Mutating a nanobody against an iron-molybdenum cofactor biosynthesis protein

The target is an iron-molybdenum cofactor biosynthesis protein from a candidate division WOR-3 bacterium.

Target sequence: MIKKIATASEDGKVLSSHFGRAKGFVIIEVENSEIKSISFVPNSEPCGNHECDEYHGEHHSRGSKHERILKNLEGVDIVIAGGMGGAIYEELKRAGKQVFITDQRDIMEAIKLLLEGKLDNLEELLH

Starting nanobody, numbered sequentially rather than by an antibody scheme: QVQLVESGGGLVQPGRSLRLSCAASGYSFSIVLMAWYRQAPGKQRELVASILNETLTLYADSVKGRFTISRDNGKNTVYLQMNSLKPEDTAVYYCNVDNEDYWGQGTQVTVSS

Folding the sequences together gives this model.
């Protein structure tokens, strides 16, 4: 069974403690503890470094940002972050995703621990 | 404007090595997935290797242990070191960024006696 894991990052190597404001998400597909694909999904911002909604004249609230994050993570089974807000945490869980908040810094170490069943969810790191 | 220039291909005997380079311009390497694909005559383009950073690489099964992808972020360059080349490796090799529809011109690799 293929599992899709998303991690928020600024550099593609280290987990971001600011999930909703990270530069983007490293998405890894894993089957039988083997990486089968790697992709990177930029975190869209209304006026950021993309063809942002600015060209459409829209400004988005915090709720709209969460909707964009959920769309960007459609099909993702597991989310790993160094920290996030309580609201997005609950929205991800309501969307059926398994969420891990961790004090691990390296993306690959966190993924390794997850695949070994040793990655703890540290809800005390929620903002 | 993004440009991708592959180089390093050639005609070599089986068992020999080649090193491919891909120079990218008009593009930042801060968070960019780079990849090598290849296409043999009559076949679909296939992934050979991809790299996000030094800790996140992926290889096709047919090249594991023989090929190594690497990158030099300071020069916007990705490399493919191809060792123990086989006739089956004969193809045009293309580099790619972010799995986008940005393709270089390709470089021909021919492995033949």
């Amino acid at each position: 069974m293929i599992k899709k894991i998303a991690t928020a990052s600024e550099d593609g190597k280290v987990l971001s403690s600011h999930f909703g404001r990270a530069k983007g998400f490293v998405i890894i597909e894993v089957e039988n503890s083997e990486i089968k694909s790697i992709s990177f999904v930029p975190n869209s911002e209304p006026c950021g470094n993309h063809e942002c909604d600015e060209y459409h004249g829209e400004h988005h609230s915090r709720g709209s940002k969460h909707e964009r994050i959920l769309k960007n993570l459609e099909g993702v089974d597991i989310v790993i972050a160094g920290g996030m807000g309580g609201a997005i945490y609950e929205e991800l869980k309501r969307a059926g995703k398994q969420v891990f908040i961790t004090d691990q810094r390296d993306i690959m170490e966190a993924i390794k621990l997850l695949l070994e069943g040793k990655l703890d969810n540290l809800e005390e790191l929620l903002h | 404007q993004v440009q991708l220039v592959e180089s390093g291909g050639g005609l070599v005997q089986p068992g020999r090595s080649l090193r491919l380079s891909c120079a990218a311009s008009g593009y930042s390497f801060s968070i960019v997935l780079m990849a090598w694909y290849r296409q043999a005559p009559g076949k679909q383009r296939e992934l050979v290797a991809s790299i996000l950073n030094e800790t996140l690489t992926l290889y096709a099964d047919s090249v594991k242990g023989r090929f190594t992808i690497s990158r030099d972020n300071g020069k916007n360059t990705v490399y493919l070191q191809m060792n123990s080349l086989k006739p089956e490796d004969t193809a045009v090799y293309y580099c790619n960024v972010d799995n986008e529809d940005y393709w270089g011109q390709g470089t021909q690799v021919t492995v033949s006696s």

All structures and binding effects described here are computed predictions, not laboratory measurements.

Variant 1. Leu56, in the binder's CDR2 loop, rests against target Ile28, Ile38 and Met108. What does L56D do?

Result: It is expected to reduce affinity sharply, and no reliable binding pose emerges. The likely reason is the cost of burying a charge among hydrophobic side chains.

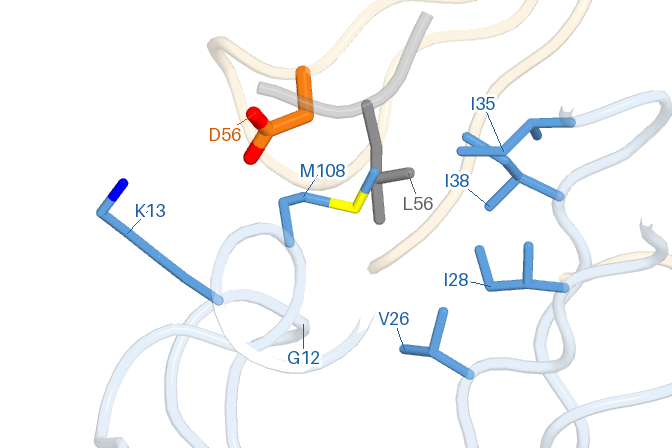
L56D near target Ile28, Ile38 and Met108, with the old side chain gray, the new one orange and target residues blue. Here and below, any dashes link polar atoms that lie close in one sampled model; only those that persist from model to model count as bonds in the text.

Variant 2. Binder Ile31, in CDR1, contacts target Glu10, Asp11, Lys23 and Phe40, while Thr57 in CDR2 grazes target Ile38. How does I31W with T57L fare?

Result: A large loss of affinity is expected, with no dependable pose. Tryptophan may be too bulky here, though either mutation could be responsible.

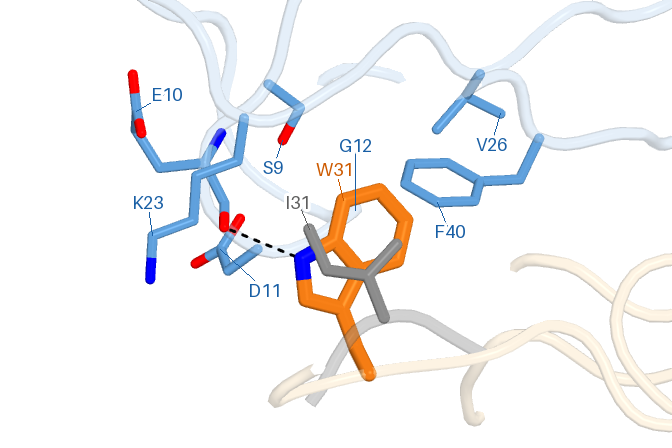
I31W with target Glu10, Asp11, Lys23 and Phe40.

Variant 3. Val32, in CDR1, has no consistent contact with the target. What follows from V32I?

Result: This is expected to enhance affinity, and the variant becomes the parent sequence for further mutations. Ile32 takes over target Asp11, Lys23 and Phe40 from binder Ile31. Binder Leu33 gains target Ser39 and Phe40, and the binder's Ser30 backbone hydrogen-bonds to target Lys23. The extra carbon apparently helps reseat the loop.

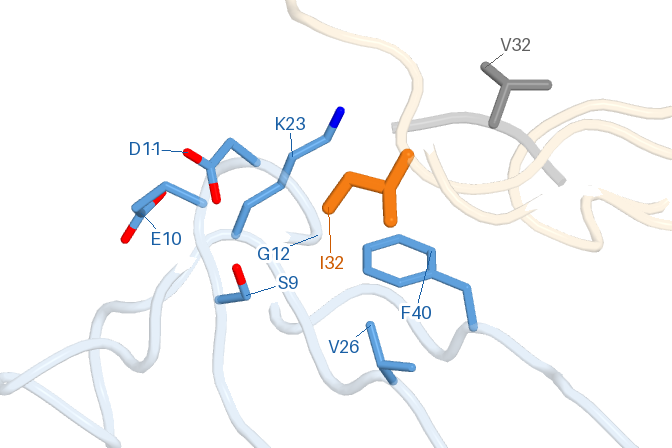
V32I with target Asp11, Lys23 and Phe40.

Variant 4. Ser28 in CDR1 makes no lasting contact, and Leu52 in CDR2 lies against target Gly12 and Val26. What about S28D with L52F?

Result: The pair is expected to reduce affinity greatly, and the pose is uncertain. A rigid ring may not fit against target Gly12, but the added charge could also matter.

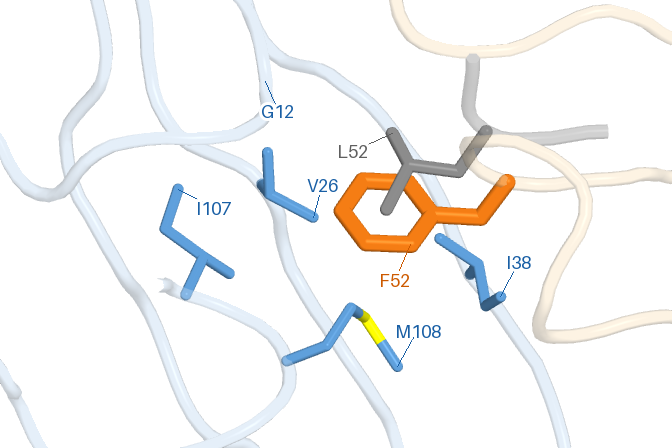
L52F with target Gly12 and Val26.

Variant 5. Asn53 in CDR2 skims target Asp11, Gly12 and Lys13, and binder Leu56 now contacts target Ile35, Ile38 and Met108. How do N53T and L56F compare?

Result: Predicted affinity is about unchanged, so the parent sequence stays. Thr53 meets target Lys13, and Phe56 adds target Ile28 and Ile111. This hydrophobic patch seems to accept a ring without obvious benefit.

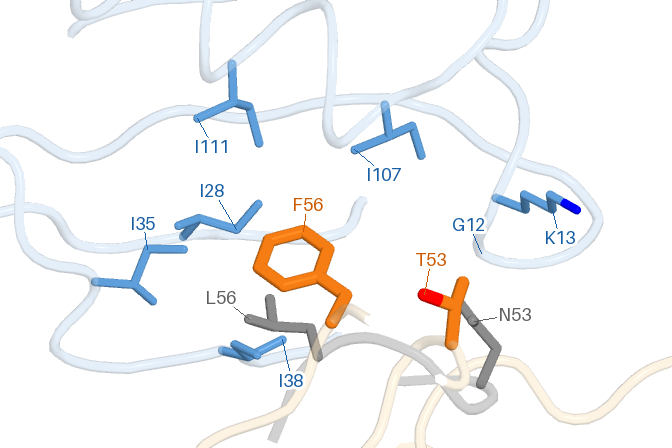
L56F and N53T with target Lys13, Ile28 and Ile111.

Variant 6. Ser50 in CDR2 brushes target Ile38, and binder Leu56 sits on target Ile35, Ile38 and Met108. What do S50G and L56M do?

Result: Affinity is expected to fall steeply, and the binder cannot be placed reliably. Methionine keeps position 56 hydrophobic, so suspicion falls on glycine, which may loosen the base of CDR2.

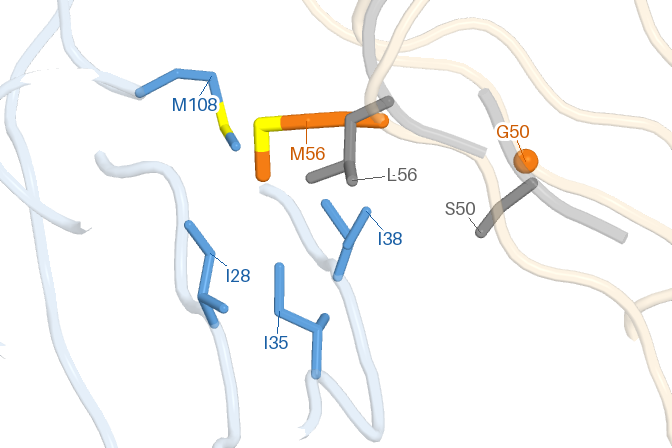
L56M and S50G with target Ile35, Ile38 and Met108.

Variant 7. Binder Leu56 occupies that same patch, while Asp98 in CDR3 forms a salt bridge with target Lys23 and touches target Phe40. What comes of L56G with D98S?

Result: Together they are expected to reduce affinity. Gly56 scarcely reaches target Ile38 and Met108, while Ser98 lacks the bridge and only grazes target Phe40. Both losses plausibly contribute.

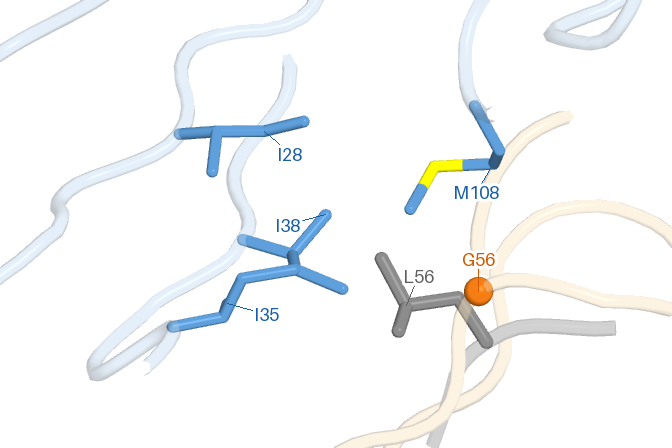
L56G with target Ile35, Ile38 and Met108.

Variant 8. Binder Leu56 contacts target Ile35, Ile38 and Met108, and Leu58 in CDR2 lies along target Lys36, Ser37 and Ile38. How does L56M with L58A fare?

Result: Enhanced affinity is expected, and both mutations enter the parent sequence. Met56 adds target Ile28, while Ala58 releases target Lys36. Binder Asp61 and Lys64 form salt bridges with target Lys36 and Glu34 respectively, although the two lysines also draw close. The smaller alanine may let the framework approach, but neither mutation is tested alone.

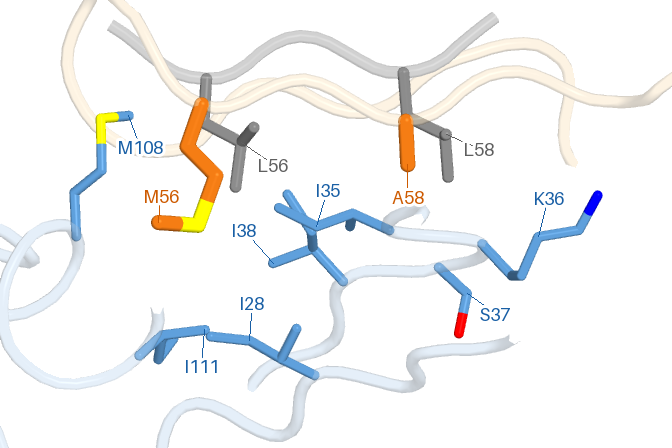
L56M and L58A with target Ile28, Lys36, Ser37 and Met108.

Variant 9. Phe29 in CDR1 lightly touches target Lys23, as binder Thr57 does target Ile35 and Ile38. What happens with F29D and T57F?

Result: They are expected to enhance affinity greatly, and both are carried forward. The new side chains remain peripheral. Elsewhere, binder Glu54 and Asp98 gain salt bridges to target Lys13 and Lys23 respectively, and binder Met56 reaches target Ile107, while CDR2 loses packing against target Ile38. The benefit may be indirect, through a shift in how the loops sit.

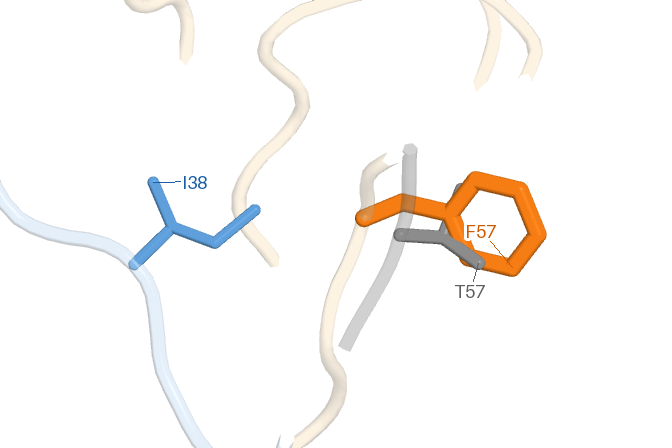
T57F with target Ile38.

Variant 10. Binder Ser50 now hydrogen-bonds to the target backbone at Ile38. Binder Asn53 does so at Gly12 and leans on target Lys13. What do S50G and N53H do?

Result: Much weaker binding is predicted. His53 still touches target Lys13, but both hydrogen bonds disappear, as does the bridge from binder Asp98 to target Lys23. CDR2 probably loses some of its anchoring.

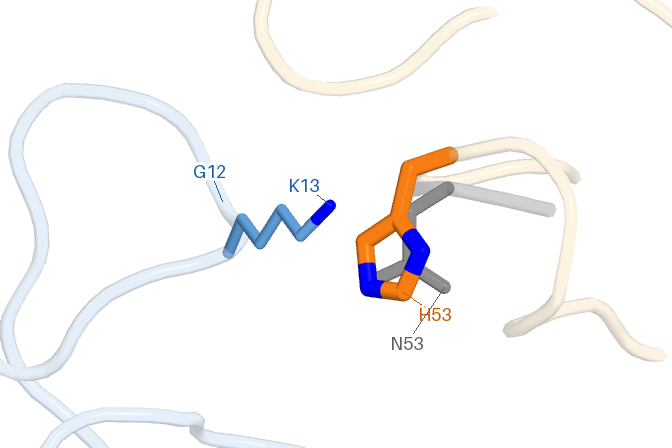
N53H with target Gly12 and Lys13.

Variant 11. Binder Ser50 bonds to the backbone of target Ile38, and binder Phe57 grazes target Ile35 and Ile38. What about S50V with F57L?

Result: Affinity is expected to hold roughly level, and the parent sequence is retained. Val50 nestles against target Ile38, Leu57 stays peripheral, and binder Ala58 loses target Ser37. Hydrophobic packing may compensate for the missing hydrogen bond.

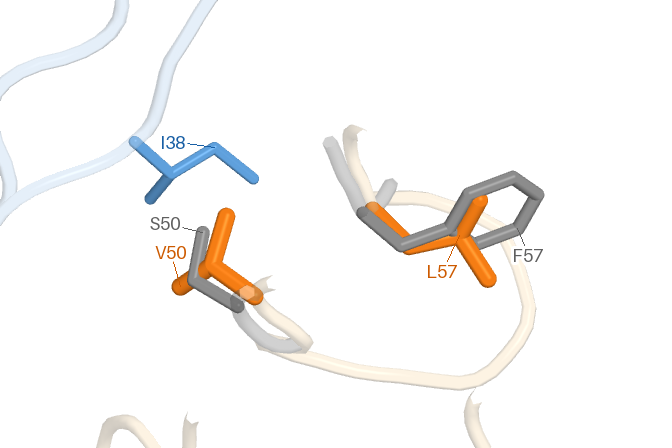
S50V and F57L with target Ile38.

Variant 12. Binder Ile32 contacts target Glu10, Asp11 and Phe40, and binder Leu52 covers target Gly12 and Val26. What follows from I32E with L52F?

Result: This combination is expected to reduce affinity severely, leaving no trustworthy pose. Glutamate would probably be repelled by the target's acidic loop, and phenylalanine may again crowd its site.

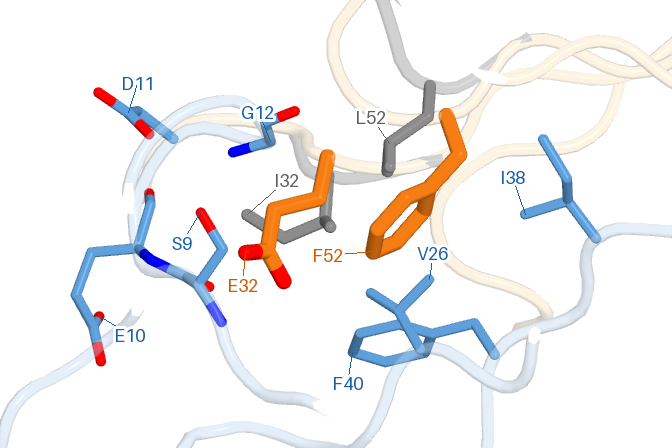
L52F and I32E laid onto the earlier design's pose, with target Glu10, Asp11, Gly12 and Val26.

Variant 13. Binder Asn53 bonds to the backbone of target Gly12, and its CDR2 neighbor Glu54 pairs with target Lys13. How do N53L and E54Y fare?

Result: Predicted affinity drops sharply, and the pose is unresolved. Leucine's side chain cannot hydrogen-bond and tyrosine has no charge, so both polar links are presumably lost.

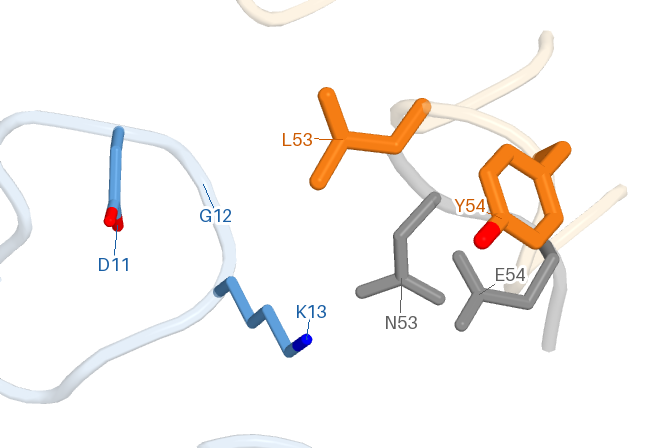
N53L and E54Y with target Asp11, Gly12 and Lys13.

Variant 14. Binder Ser50 and Asn53 hold the target backbone at Ile38 and Gly12 respectively. What do S50D and N53Q do?

Result: They are expected to reduce affinity greatly. Asp50 keeps its hydrogen bond, but the longer Gln53 bonds to the backbone of target Asp11 instead, and binder Glu54 loses its salt bridge. A displaced loop, or a charge pressed against target Ile38, could explain the loss.

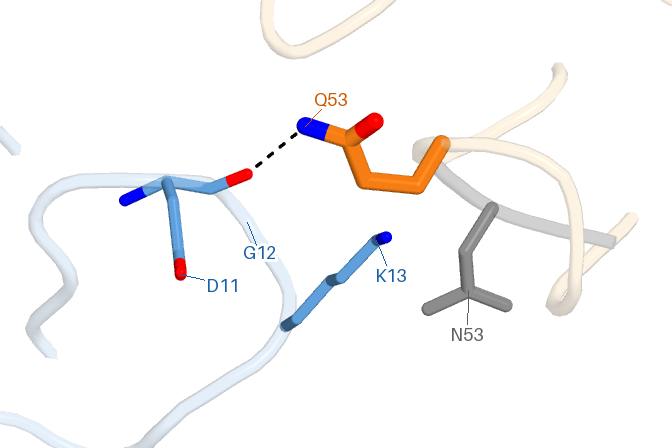
N53Q with target Asp11, Gly12 and Lys13.

Variant 15. Leu33 in CDR1 lies across target Ile38, Ser39 and Phe40, while binder Asn53 engages target Gly12 and Lys13. What comes of L33D with N53M?

Result: A steep reduction in affinity is expected, with no credible pose. Aspartate likely suits this mostly nonpolar surface poorly, and methionine lacks asparagine's hydrogen-bonding amide.

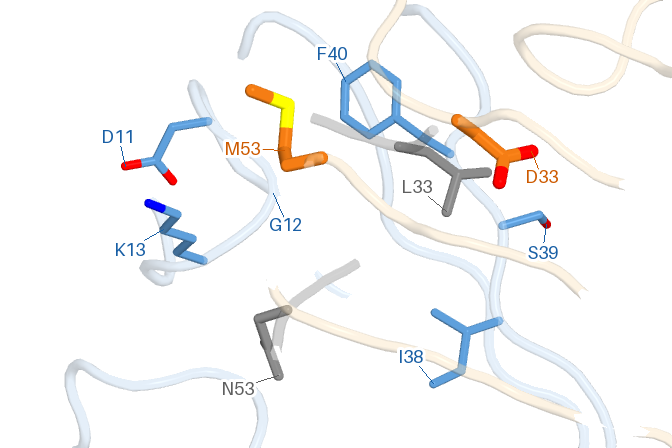
L33D and N53M with target Gly12, Lys13, Ile38 and Phe40.

Variant 16. Binder Ser50 hydrogen-bonds to target Ile38, and binder Phe57 skims target Ile35 and Ile38. How does S50G with F57I compare?

Result: Binding is predicted to be far weaker. Ile57 remains peripheral, Gly50 loses the hydrogen bond, and binder Glu54 parts from target Lys13. Every variant with Gly50 so far fares poorly, suggesting that this position needs a side chain.

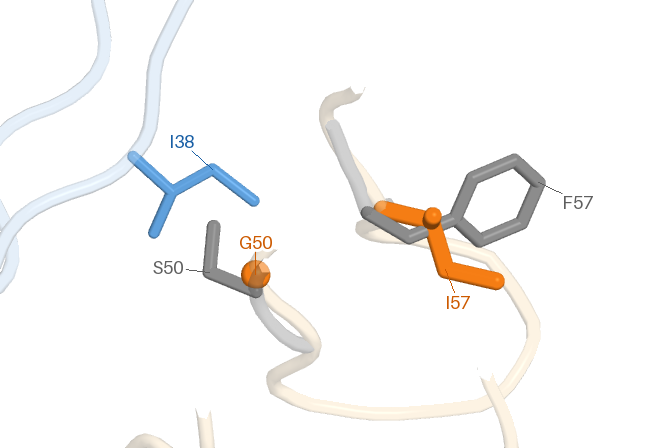
F57I and S50G with target Ile38.

Variant 17. Ser30 in CDR1 bonds through its backbone to target Lys23, and binder Asn53 engages target Gly12 and Lys13. What about S30R with N53G?

Result: The pair is expected to reduce affinity. Arg30 keeps the backbone bond and adds contact with target Asp11, but Gly53 only brushes target Asp11 and Gly12. Losing asparagine's interactions probably outweighs any gain.

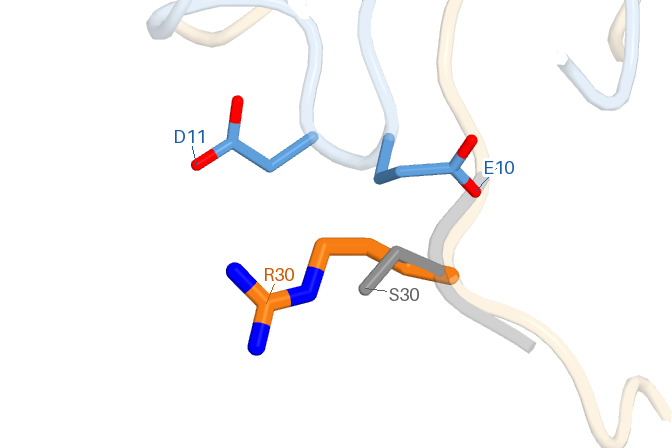
S30R with target Glu10 and Asp11.

Variant 18. Binder Leu33 contacts target Ile38, Ser39 and Phe40, and binder Ala58 touches target Ser37. What happens with L33I and A58P?

Result: A large drop in affinity is expected. Ile33 keeps the same partners and Pro58 spreads across target Ile35 through Ile38. However, binder Glu54 loses its salt bridge, and Asn99 in CDR3 loses its hydrogen bond to the backbone of target Phe40. Proline's rigidity or isoleucine's branching may distort the fit.

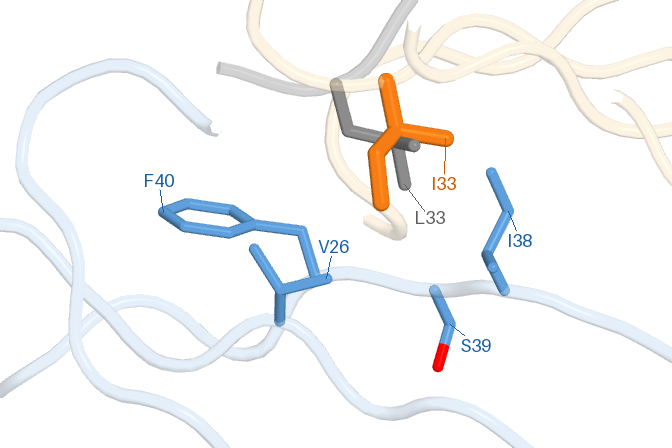
L33I with target Ile38, Ser39 and Phe40.

Variant 19. The binder's Ser30 backbone bonds to target Lys23, and binder Glu54 pairs with target Lys13. What do S30G and E54D do?

Result: They are expected to reduce affinity sharply, although both interactions survive. Binder Ser50 loses its hydrogen bond, binder Asn53 switches from target Gly12 to Asp11, and binder Met56 leaves target Ile107. The shorter acid may pull CDR2 out of place, or glycine may loosen CDR1.

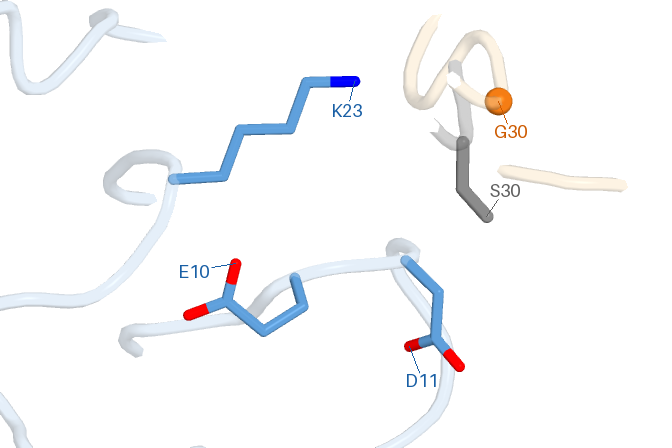
S30G with target Glu10, Asp11 and Lys23.

The best design is variant 9, carrying F29D, V32I, L56M, T57F and L58A. Its interface is modelled with confidence, and its predicted affinity is far above that of the starting nanobody.

Final sequence: QVQLVESGGGLVQPGRSLRLSCAASGYSDSIILMAWYRQAPGKQRELVASILNETMFAYADSVKGRFTISRDNGKNTVYLQMNSLKPEDTAVYYCNVDNEDYWGQGTQVTVSS

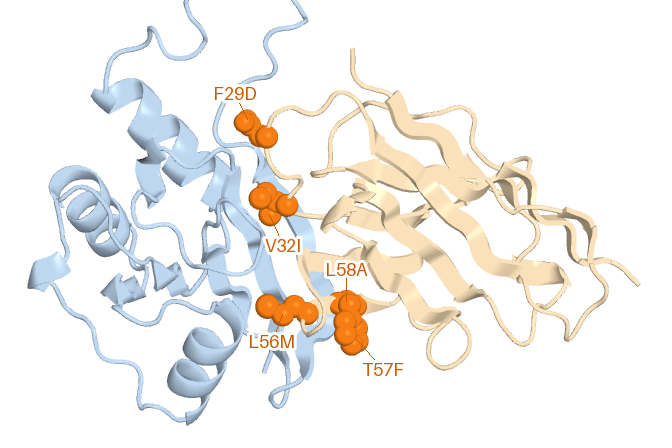
The final complex, with the target pale blue, the binder pale orange and side chains that differ from the start as orange spheres.

Against this target, the predictions favor hydrophobic packing bordered by precisely placed polar groups. The packing comes from binder Ile32 and Leu33 around target Phe40, binder Leu52 on target Gly12 and Val26, and a sizeable nonpolar residue at binder position 56, where methionine meets target Ile28, Ile35, Ile107 and Met108. Binder position 50 accepts serine or valine beside target Ile38.

At the border, binder Asn53 and Asn99 hydrogen-bond to the target backbone at Gly12 and Phe40, while binder Glu54, Lys64 and Asp98 pair with target Lys13, Glu34 and Lys23 respectively. Binder Ala58 is favored together with Met56, and Asp29 together with Phe57, though that last pair hardly meets the target.

The predictions disfavor acids at binder positions 32, 33, 50 and 56, glycine at 50, 53 and 56, aromatic rings at 31 and 52, proline at 58, and changes in reach at 53 and 54. Apart from L56D, these warnings are inferred from paired mutations. Extra contacts seem a poor trade when they displace the hydrogen bonds and salt bridges that position the loops.